Designing a minibinder for a Chlamydiota HEAT repeat protein

The target is a HEAT repeat domain-containing protein from Chlamydiota, and the sequence shown may be just one domain of it.

Target sequence: MPNRVSLLIDILLDKTAREDERHDAAMDIGEFNDDRALNALVRLASDPNEDNIVLDVCGESIAEILVKRNELKKDILEKLDPIAKRTADAFIKEQRPDWQY

The site is mostly helical and rich in acidic side chains, including the target's Glu19, Asp20, Asp24, Asp56, Glu60, Glu64 and Glu94. Among them lie the less polar Met27, Ile53, Val57 and Phe91. The binder has 77 residues.

Starting binder: DVAVSIDELIRMMRRLLEKSGLFDHYTYRFELLIDRFERRGDSPDDKRRYKRILERHYEKLRRRIEERRRQRRRRRR

Predicted starting complex, target first:
């Protein structure tokens, strides 16, 4: 049986999937503190050719995972497309203003 | 299921953002979504899909605001 995270990664990485399906996968996957999920998100959010809505949502989901881990990863944030980084930075600033990065 | 129009949903989102003080962060996101709907929202299927996407973002924002209010009240105690 495929688990939830693996299914979401498959949809997220499938550039032929419908835009709304990829959007939903990017949003849903941020609820899972999972290394494979984080890797897939960073891969997509670092691609300047990726869809702007997907970039935005991936940025937020990356930030949600980093906050869940209590682990600021500046190297990850600096790799992101500006759209994804803008959203990730905003989420972290709201959730962990003490991180002051 | 179709009681709220996309236009009304957008107005609801803007009011929610104004009350929350989170306006700058989410305004950019909502402008991306609105622009996409205007470019590709001509068919009934596309309208339904973008409406559902907007609904999901509205619900996520609403939950975030409620959580923030609860956290502020707990810190003041």
């Amino acid at each position: 049986m495929p688990n939830r995270v693996s299914l979401l990664i498959d949809i997220l990485l499938d550039k032929t999937a419908r835009e709304d399906e990829r959007h939903d996968a990017a949003m849903d996957i941020g609820e899972f503190n999972d290394d494979r999920a984080l890797n897939a998100l960073v891969r997509l959010a670092s691609d300047p050719n990726e869809d702007n809505i997907v970039l935005d949502v991936c940025g937020e989901s990356i930030a949600e995972i980093l906050v869940k881990r209590n682990e600021l990863k500046k190297d990850i944030l600096e790799k992101l497309d500006p759209i994804a980084k803008r959203t990730a930075d905003a989420f972290i600033k709201e959730q962990r203003p003490d991180w002051q990065y | 299921d179709v009681a709220v129009s996309i236009d009304e949903l957008i107005r609801m989102m803007r009011r929610l953002l104004e009350k929350s003080g989170l306006f700058d962060h989410y305004t950019y996101r909502f402008e991306l979504l609105i622009d996409r709907f205007e470019r590709r929202g001509d068919s009934p299927d596309d309208k339904r899909r973008y409406k559902r996407i907007l609904e999901r973002h509205y619900e996520k924002l609403r939950r975030r605001i409620e959580e923030r209010r609860r956290q502020r009240r707990r810190r003041r105690r």

All structures and binding effects described here are computed, not measured. Each candidate carries swaps in the binder and is compared with the parent, the best design up to that point.

1. What does Leu22Ser/Lys60Tyr do to the starting design? It brings a large predicted loss. In the parent, Leu22 rests against the target's Glu94, while Lys60 lies on the target's Met27 and forms salt bridges with its Glu60 and Glu64. Serine offers less packing surface and tyrosine has no positive charge, so either could be costly. The candidate cannot be placed reliably on the target, leaving its contacts unknown.

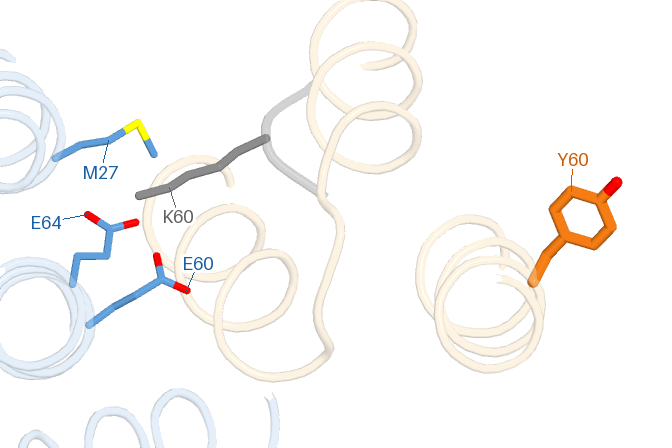
Lys60Tyr near the target's Met27, Glu60 and Glu64, with the candidate laid onto the parent's pose; in close-ups, old side chains are gray, new ones orange and target residues blue. Here and below, any dashes link polar atoms that lie close in one sampled model; the discussion ignores those that don't recur across predictions.

2. How does Leu32Phe/Leu33Met fare? Predicted affinity is about the same, and the parent stays. Both swaps are in the binder's second helix. Phe32 keeps leucine's contact with the target's Asn52 and trades its Asp56 for its Ile53. Residue 33 loses its own hold on target Ile53 and only grazes target Asp56. One hydrophobic side chain seems to take over from another.

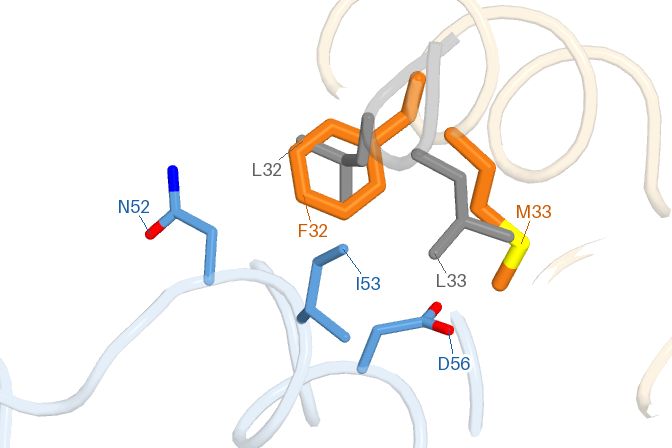
Leu32Phe/Leu33Met beside the target's Asn52, Ile53 and Asp56.

3. What follows from Tyr50Glu/Ile53Leu, in the third helix? The pair is predicted to diminish binding. Tyr50 packs against the target's Glu19 and hydrogen-bonds to it, whereas Glu50 makes no lasting contact and brings negative charge toward an acidic patch. The binder's Leu53 meets the target's Asp20 and His23 as isoleucine does, so the missing tyrosine is the likelier cause.

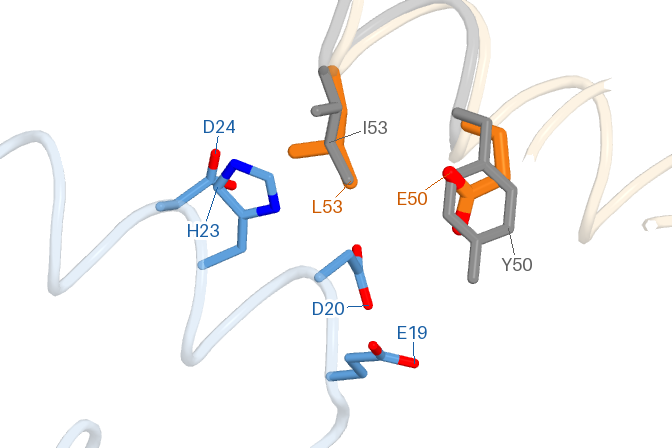
Tyr50Glu/Ile53Leu with the target's Glu19, Asp20, His23 and Asp24.

4. What is the effect of His25Arg/Tyr26Met? It is expected to hurt. In the parent, His25 sits against the target's Ala90, and Tyr26 brushes its Glu60 and Glu94. Neither replacement holds a steady contact. Rings may fit this edge of the site better than long, flexible chains, though the two effects cannot be separated.

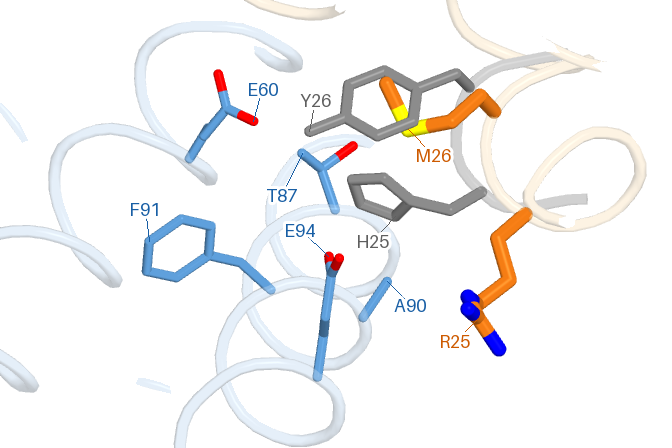
His25Arg/Tyr26Met near the target's Glu60, Thr87, Ala90, Phe91 and Glu94.

5. Where does Tyr50Lys/Arg52Tyr leave the design? Predicted affinity is lower. Lys50 fails to engage the target's Glu19 despite their opposite charges. Tyr52 packs and hydrogen-bonds with target Asp24, replacing arginine's salt bridges to target Asp20 and Asp24. With neither charge making contact from position 50, tyrosine's ring and hydroxyl appear to be what suit that spot.

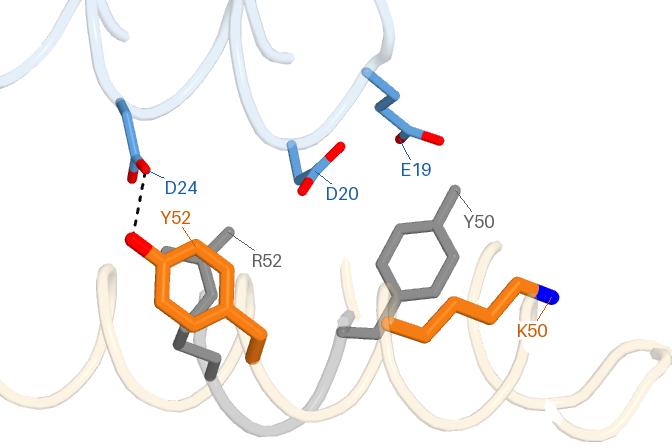
Tyr50Lys/Arg52Tyr facing the target's Glu19, Asp20 and Asp24.

6. How does Asp24Arg/Arg52Lys compare with the parent? It gives a predicted gain and becomes the new parent. The swapped residues' own contacts do not explain this: binder residue 24 has no steady partner before or after, and Lys52 gives up arginine's salt bridges, only skimming the target's Asp20. Elsewhere, the binder's Phe23 reaches target Glu94, and Tyr26 packs and hydrogen-bonds with target Glu60. A more positive binder may also suit the acidic site.

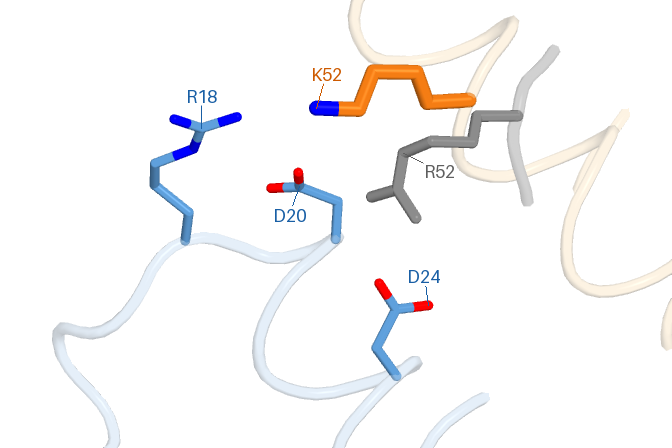
Arg52Lys near the target's Arg18, Asp20 and Asp24.

7. What happens with Arg56Asn/His57Asn? Predicted binding is essentially unchanged, so the parent is kept. Arg56 forms salt bridges with the target's Asp24 and Asp28, while Asn56 offers a hydrogen bond to that same Asp24. Asn57 preserves histidine's hydrogen bond to target His23. Both positions lose their packing against target Met27, suggesting that smaller polar groups can suffice here if they still hydrogen-bond.

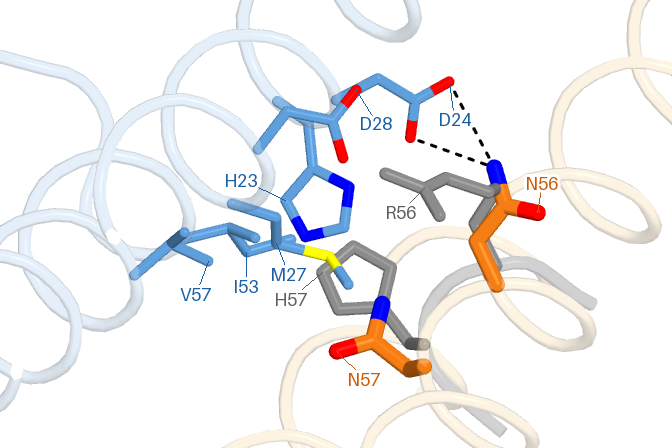
Arg56Asn/His57Asn with the target's His23, Asp24, Met27 and Asp28.

8. What about Tyr26Lys/His57Ser? This candidate is predicted to destabilize the complex greatly. Lys26 replaces tyrosine's packing and hydrogen bond at the target's Glu60 with a salt bridge. Ser57 makes only glancing contact with target His23 and Met27, losing the hydrogen bond that asparagine retains. Serine may be too short, although the lost ring at position 26 could also contribute.

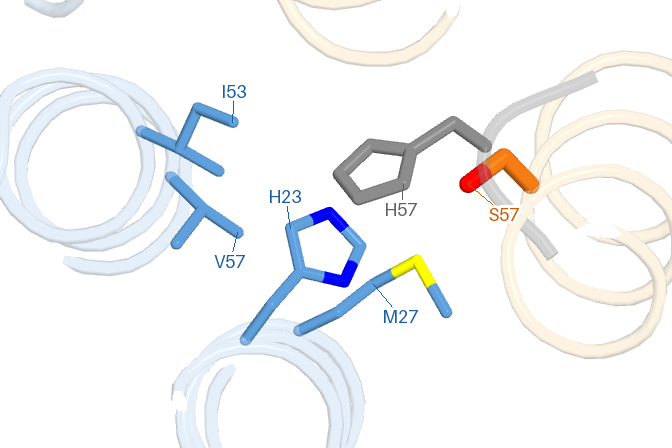
His57Ser beside the target's His23, Met27, Ile53 and Val57.

9. How does the design respond to Leu22Phe/His25Gly? The result is a predicted loss. Phe22, in a binder loop, touches the target's Glu94 just as leucine does. In this parent, His25 hydrogen-bonds to target Glu60 and nestles against target Thr87, Ala90 and Phe91, but glycine keeps only a faint touch on that alanine. Removing the ring plausibly empties a useful niche, and glycine also tends to weaken helices.

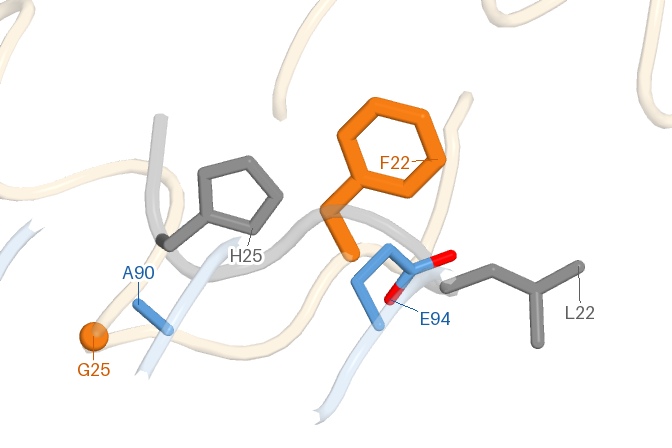
Leu22Phe/His25Gly near the target's Ala90 and Glu94, with the parent laid onto the candidate's pose.

10. What comes of Arg29Tyr/Leu33Trp? Predicted affinity is far lower. Arg29 lies against the target's Asp56 and Val57 and forms salt bridges with its Asp56 and Glu60. Tyr29 still packs there on Asp56 but hydrogen-bonds to target His23 instead. Trp33, like leucine, contacts target Ile53. Two bulky side chains a helical turn apart may crowd the interface, and the binder's Tyr26 does lose its packing on target Glu60.

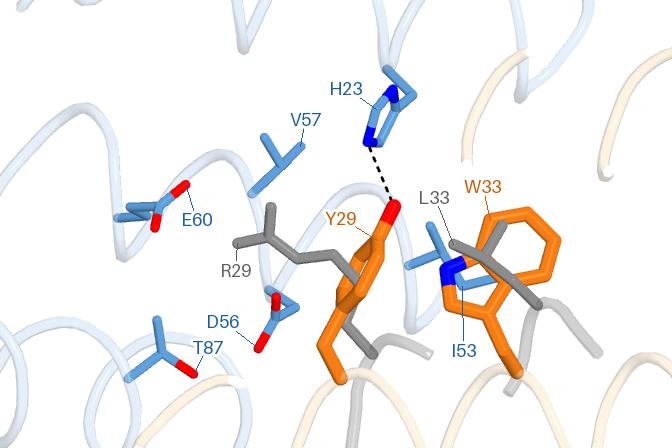
Arg29Tyr/Leu33Trp with the target's His23, Ile53, Asp56, Val57 and Glu60.

11. And Arg29Phe/Leu33Met, at the same positions? This pair is predicted to boost binding, and it is carried forward. Phe29 gives up arginine's salt bridges and merely grazes the target's Asp56, while Met33 maintains the packing on target Ile53. The benefit may be indirect: the binder's Arg24 gains a backbone hydrogen bond with target Glu94, His25 packs against target Glu60, and binder Glu31 forms a salt bridge with target Arg86. Since those salt bridges at position 29 prove dispensable, their loss alone is unlikely to explain candidate 10.

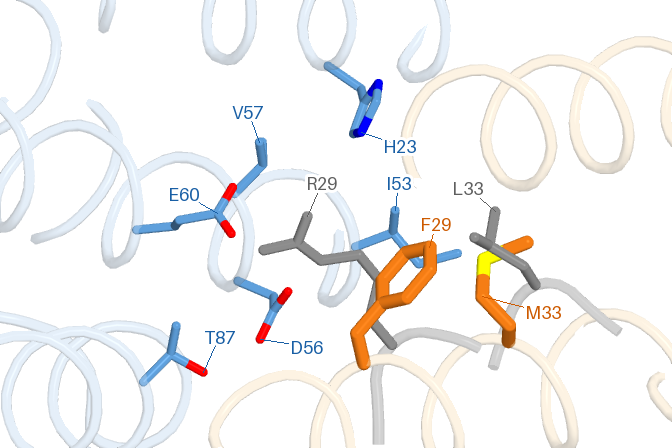
Arg29Phe/Leu33Met with the target's His23, Ile53, Asp56, Val57 and Glu60.

12. What does Tyr28Glu/Met33Phe change? It lowers predicted affinity. Glu28 lies against the target's Arg86, as tyrosine does, without forming a salt bridge. Phe33 scarcely reaches target Ile53, where methionine packs, perhaps because a rigid ring adapts less readily. The contacts just gained by the binder's Arg24, His25 and Glu31 also disappear.

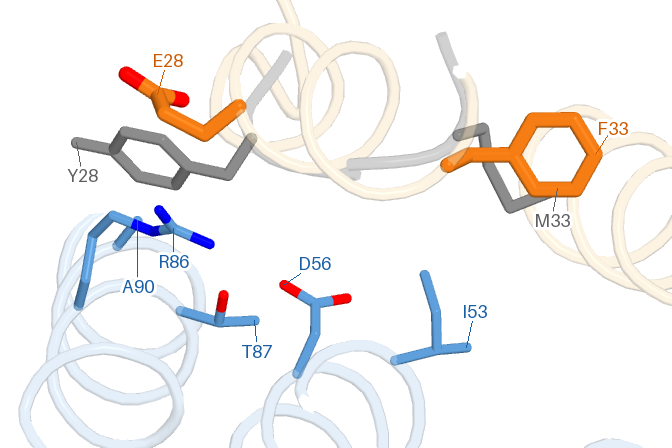
Tyr28Glu/Met33Phe near the target's Ile53, Asp56 and Arg86.

13. How does Phe29Ala/Arg68Met turn out? A large loss is predicted. The direct contacts explain little: Ala29 grazes the target's Asp56 much as phenylalanine does, and Met68 loses only arginine's light touch on target Glu94 and Gln95. However, the binder's Phe23 and Arg24 lose their backbone hydrogen bonds with target Glu94, and His25 loses its bond to target Glu60. The phenylalanine may help position that stretch, or the lost positive charge may matter.

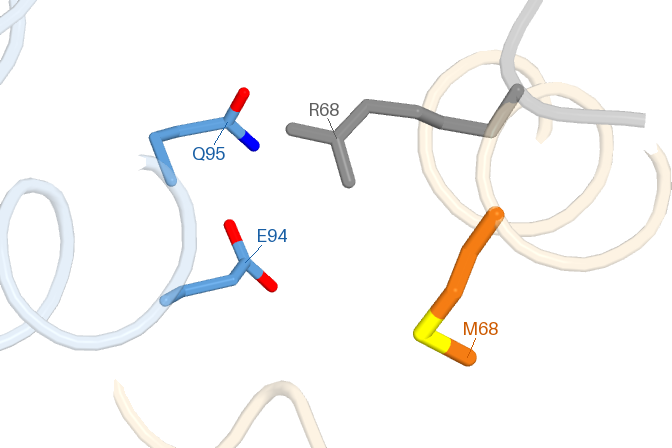
Arg68Met beside the target's Glu94 and Gln95.

14. What is the outcome of Arg49Ala/Arg68Glu? The swaps are predicted to destabilize the complex. Arg49 packs against the target's Arg18 and Asp20, despite sharing the former's charge. Alanine removes that repulsion and keeps only the aspartate contact, but neighboring Tyr50 lets go of target Glu19. Glu68 finds no partner. The lost tyrosine contact and a more negative binder could both contribute.

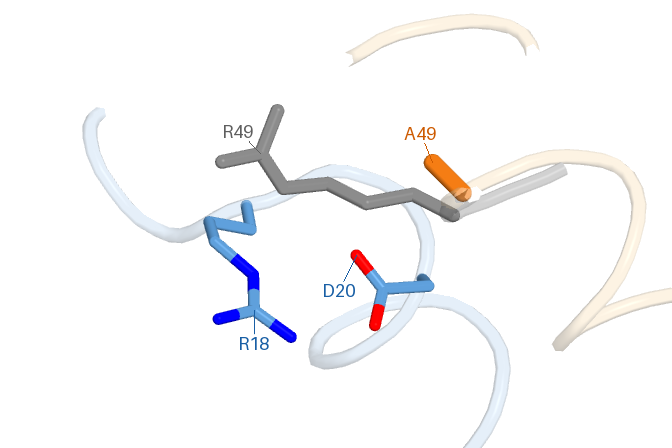
Arg49Ala near the target's Arg18 and Asp20.

15. How about Arg49Lys/Ile53Lys? These swaps are expected to hurt binding. Lys49 remains close to the like charge of the target's Arg18 but no longer packs against it. The binder's Lys53 retains isoleucine's contacts with target Asp20, His23 and Ile53 and adds a salt bridge to target Glu19. Tyr50 again loses that glutamate, so the new charge pair may come at the expense of a better interaction.

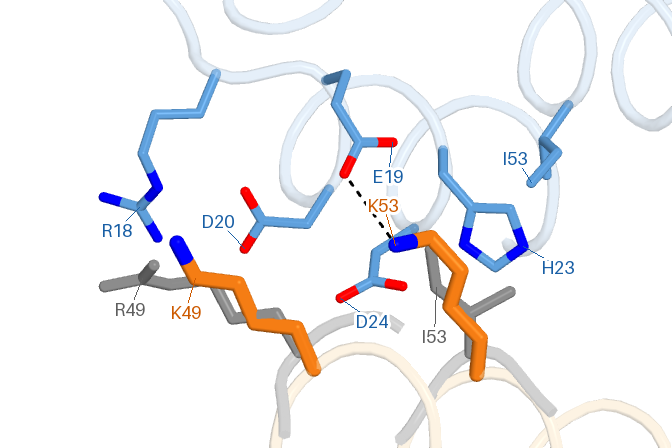
Arg49Lys/Ile53Lys with the target's Arg18, Glu19, Asp20, His23 and Ile53.

16. What results from Phe29Leu/Ile53Phe? Predicted affinity falls. Leu29 only brushes the target's Ile53, Asp56 and Val57. The binder's Phe53 keeps contact with target His23 and Ile53 but loses target Asp20. On either side of it, Tyr50 stops packing on target Glu19 and His57 loses its hydrogen bond to target His23, which suggests that the larger ring unsettles its neighbors.

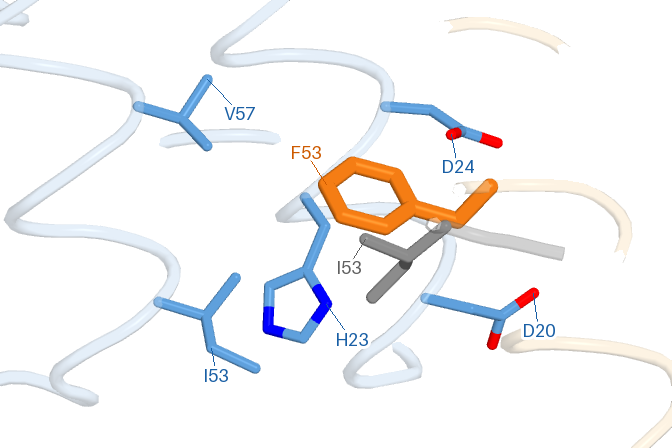
Ile53Phe among the target's Asp20, His23, Asp24, Ile53 and Val57.

17. What does Leu22Phe/Tyr26His bring? It yields a predicted loss. Phe22 keeps leucine's packing on the target's Glu94, and His26 touches target Glu60 as lightly as tyrosine does in this parent, so these contacts offer no clear reason. Elsewhere, the binder's Arg24 loses its backbone hydrogen bond with target Glu94, and Lys60 switches a salt bridge from target Glu31 to target Glu60.

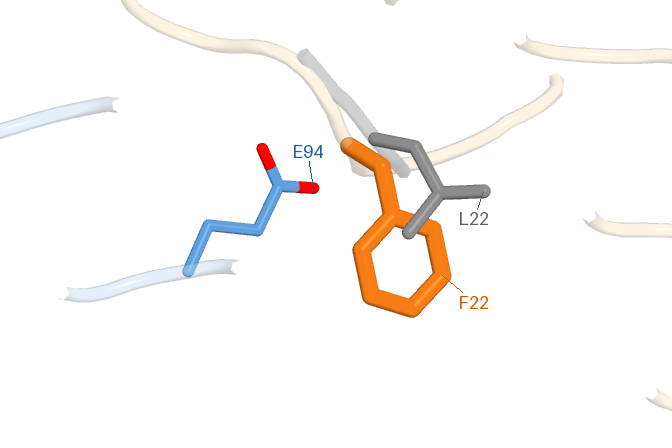
Leu22Phe next to the target's Glu94.

18. How does Arg56Trp/Arg64Ala perform? It is predicted to diminish binding sharply. Trp56 packs on the target's His23 and Met27 but forfeits arginine's salt bridges with its Asp24 and Asp28. Ala64 loses all steady contact, including salt bridges with target Glu60 and Glu64. Candidate 7 gives up the charge at position 56 with little effect, so tryptophan's bulk or the removal of Arg64 is the more likely cause.

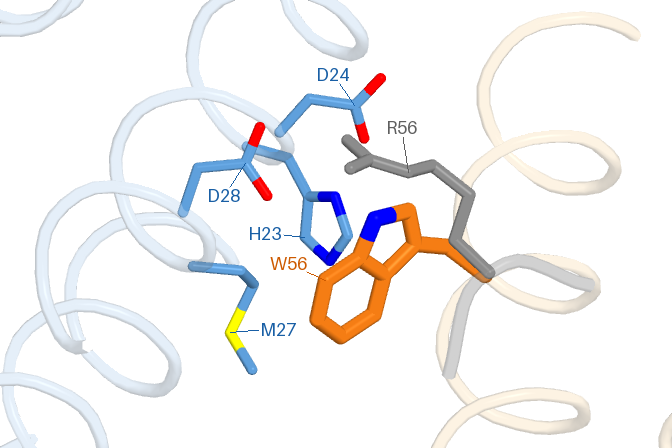
Arg56Trp with the target's His23, Asp24, Met27 and Asp28.

The best design overall is candidate 11, which carries Asp24Arg/Arg29Phe/Leu33Met/Arg52Lys relative to the start. Its predicted affinity is far higher than the starting design's, and its interface is modelled with confidence.

Final binder: DVAVSIDELIRMMRRLLEKSGLFRHYTYFFELMIDRFERRGDSPDDKRRYKKILERHYEKLRRRIEERRRQRRRRRR

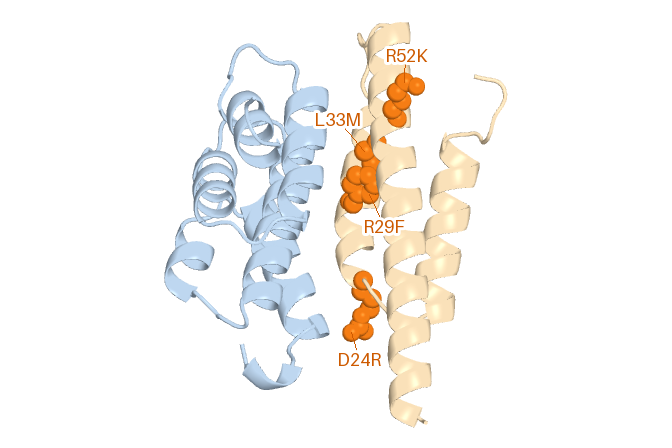
The whole final complex, with the target pale blue, the binder pale orange and the side chains that differ from the start as orange spheres.

What does this target want from a binder? Because every candidate pairs two swaps, preferences at single positions remain inferences. Along the binder's third helix, the predictions favor Tyr50 against target Glu19, a medium-sized hydrophobic residue at 53, and a side chain at 57 that can hydrogen-bond to target His23. They favor positive charges at 60 and 64, facing the target's Glu31, Glu60 and Glu64. Arginine or asparagine appears workable at 56, and Arg49 seems worth keeping despite the nearby target Arg18.

In and just before the second helix, the predictions favor Leu22 and backbone hydrogen bonds from residues 23 and 24 at target Glu94, with the His25 ring against target Glu60, Thr87 and Phe91. Tyr28 and the binder's Glu31 meet target Arg86. Phe29 does best in combination with a flexible Met33, which packs on target Ile53.

The predictions argue against a charge at 50, very small side chains at 25, 29, 57 or 64, and bulky rings at 33, 53 or 56. Although the site is acidic, a new salt bridge is no guarantee of a predicted gain, especially when it costs a packed, hydrogen-bonded contact.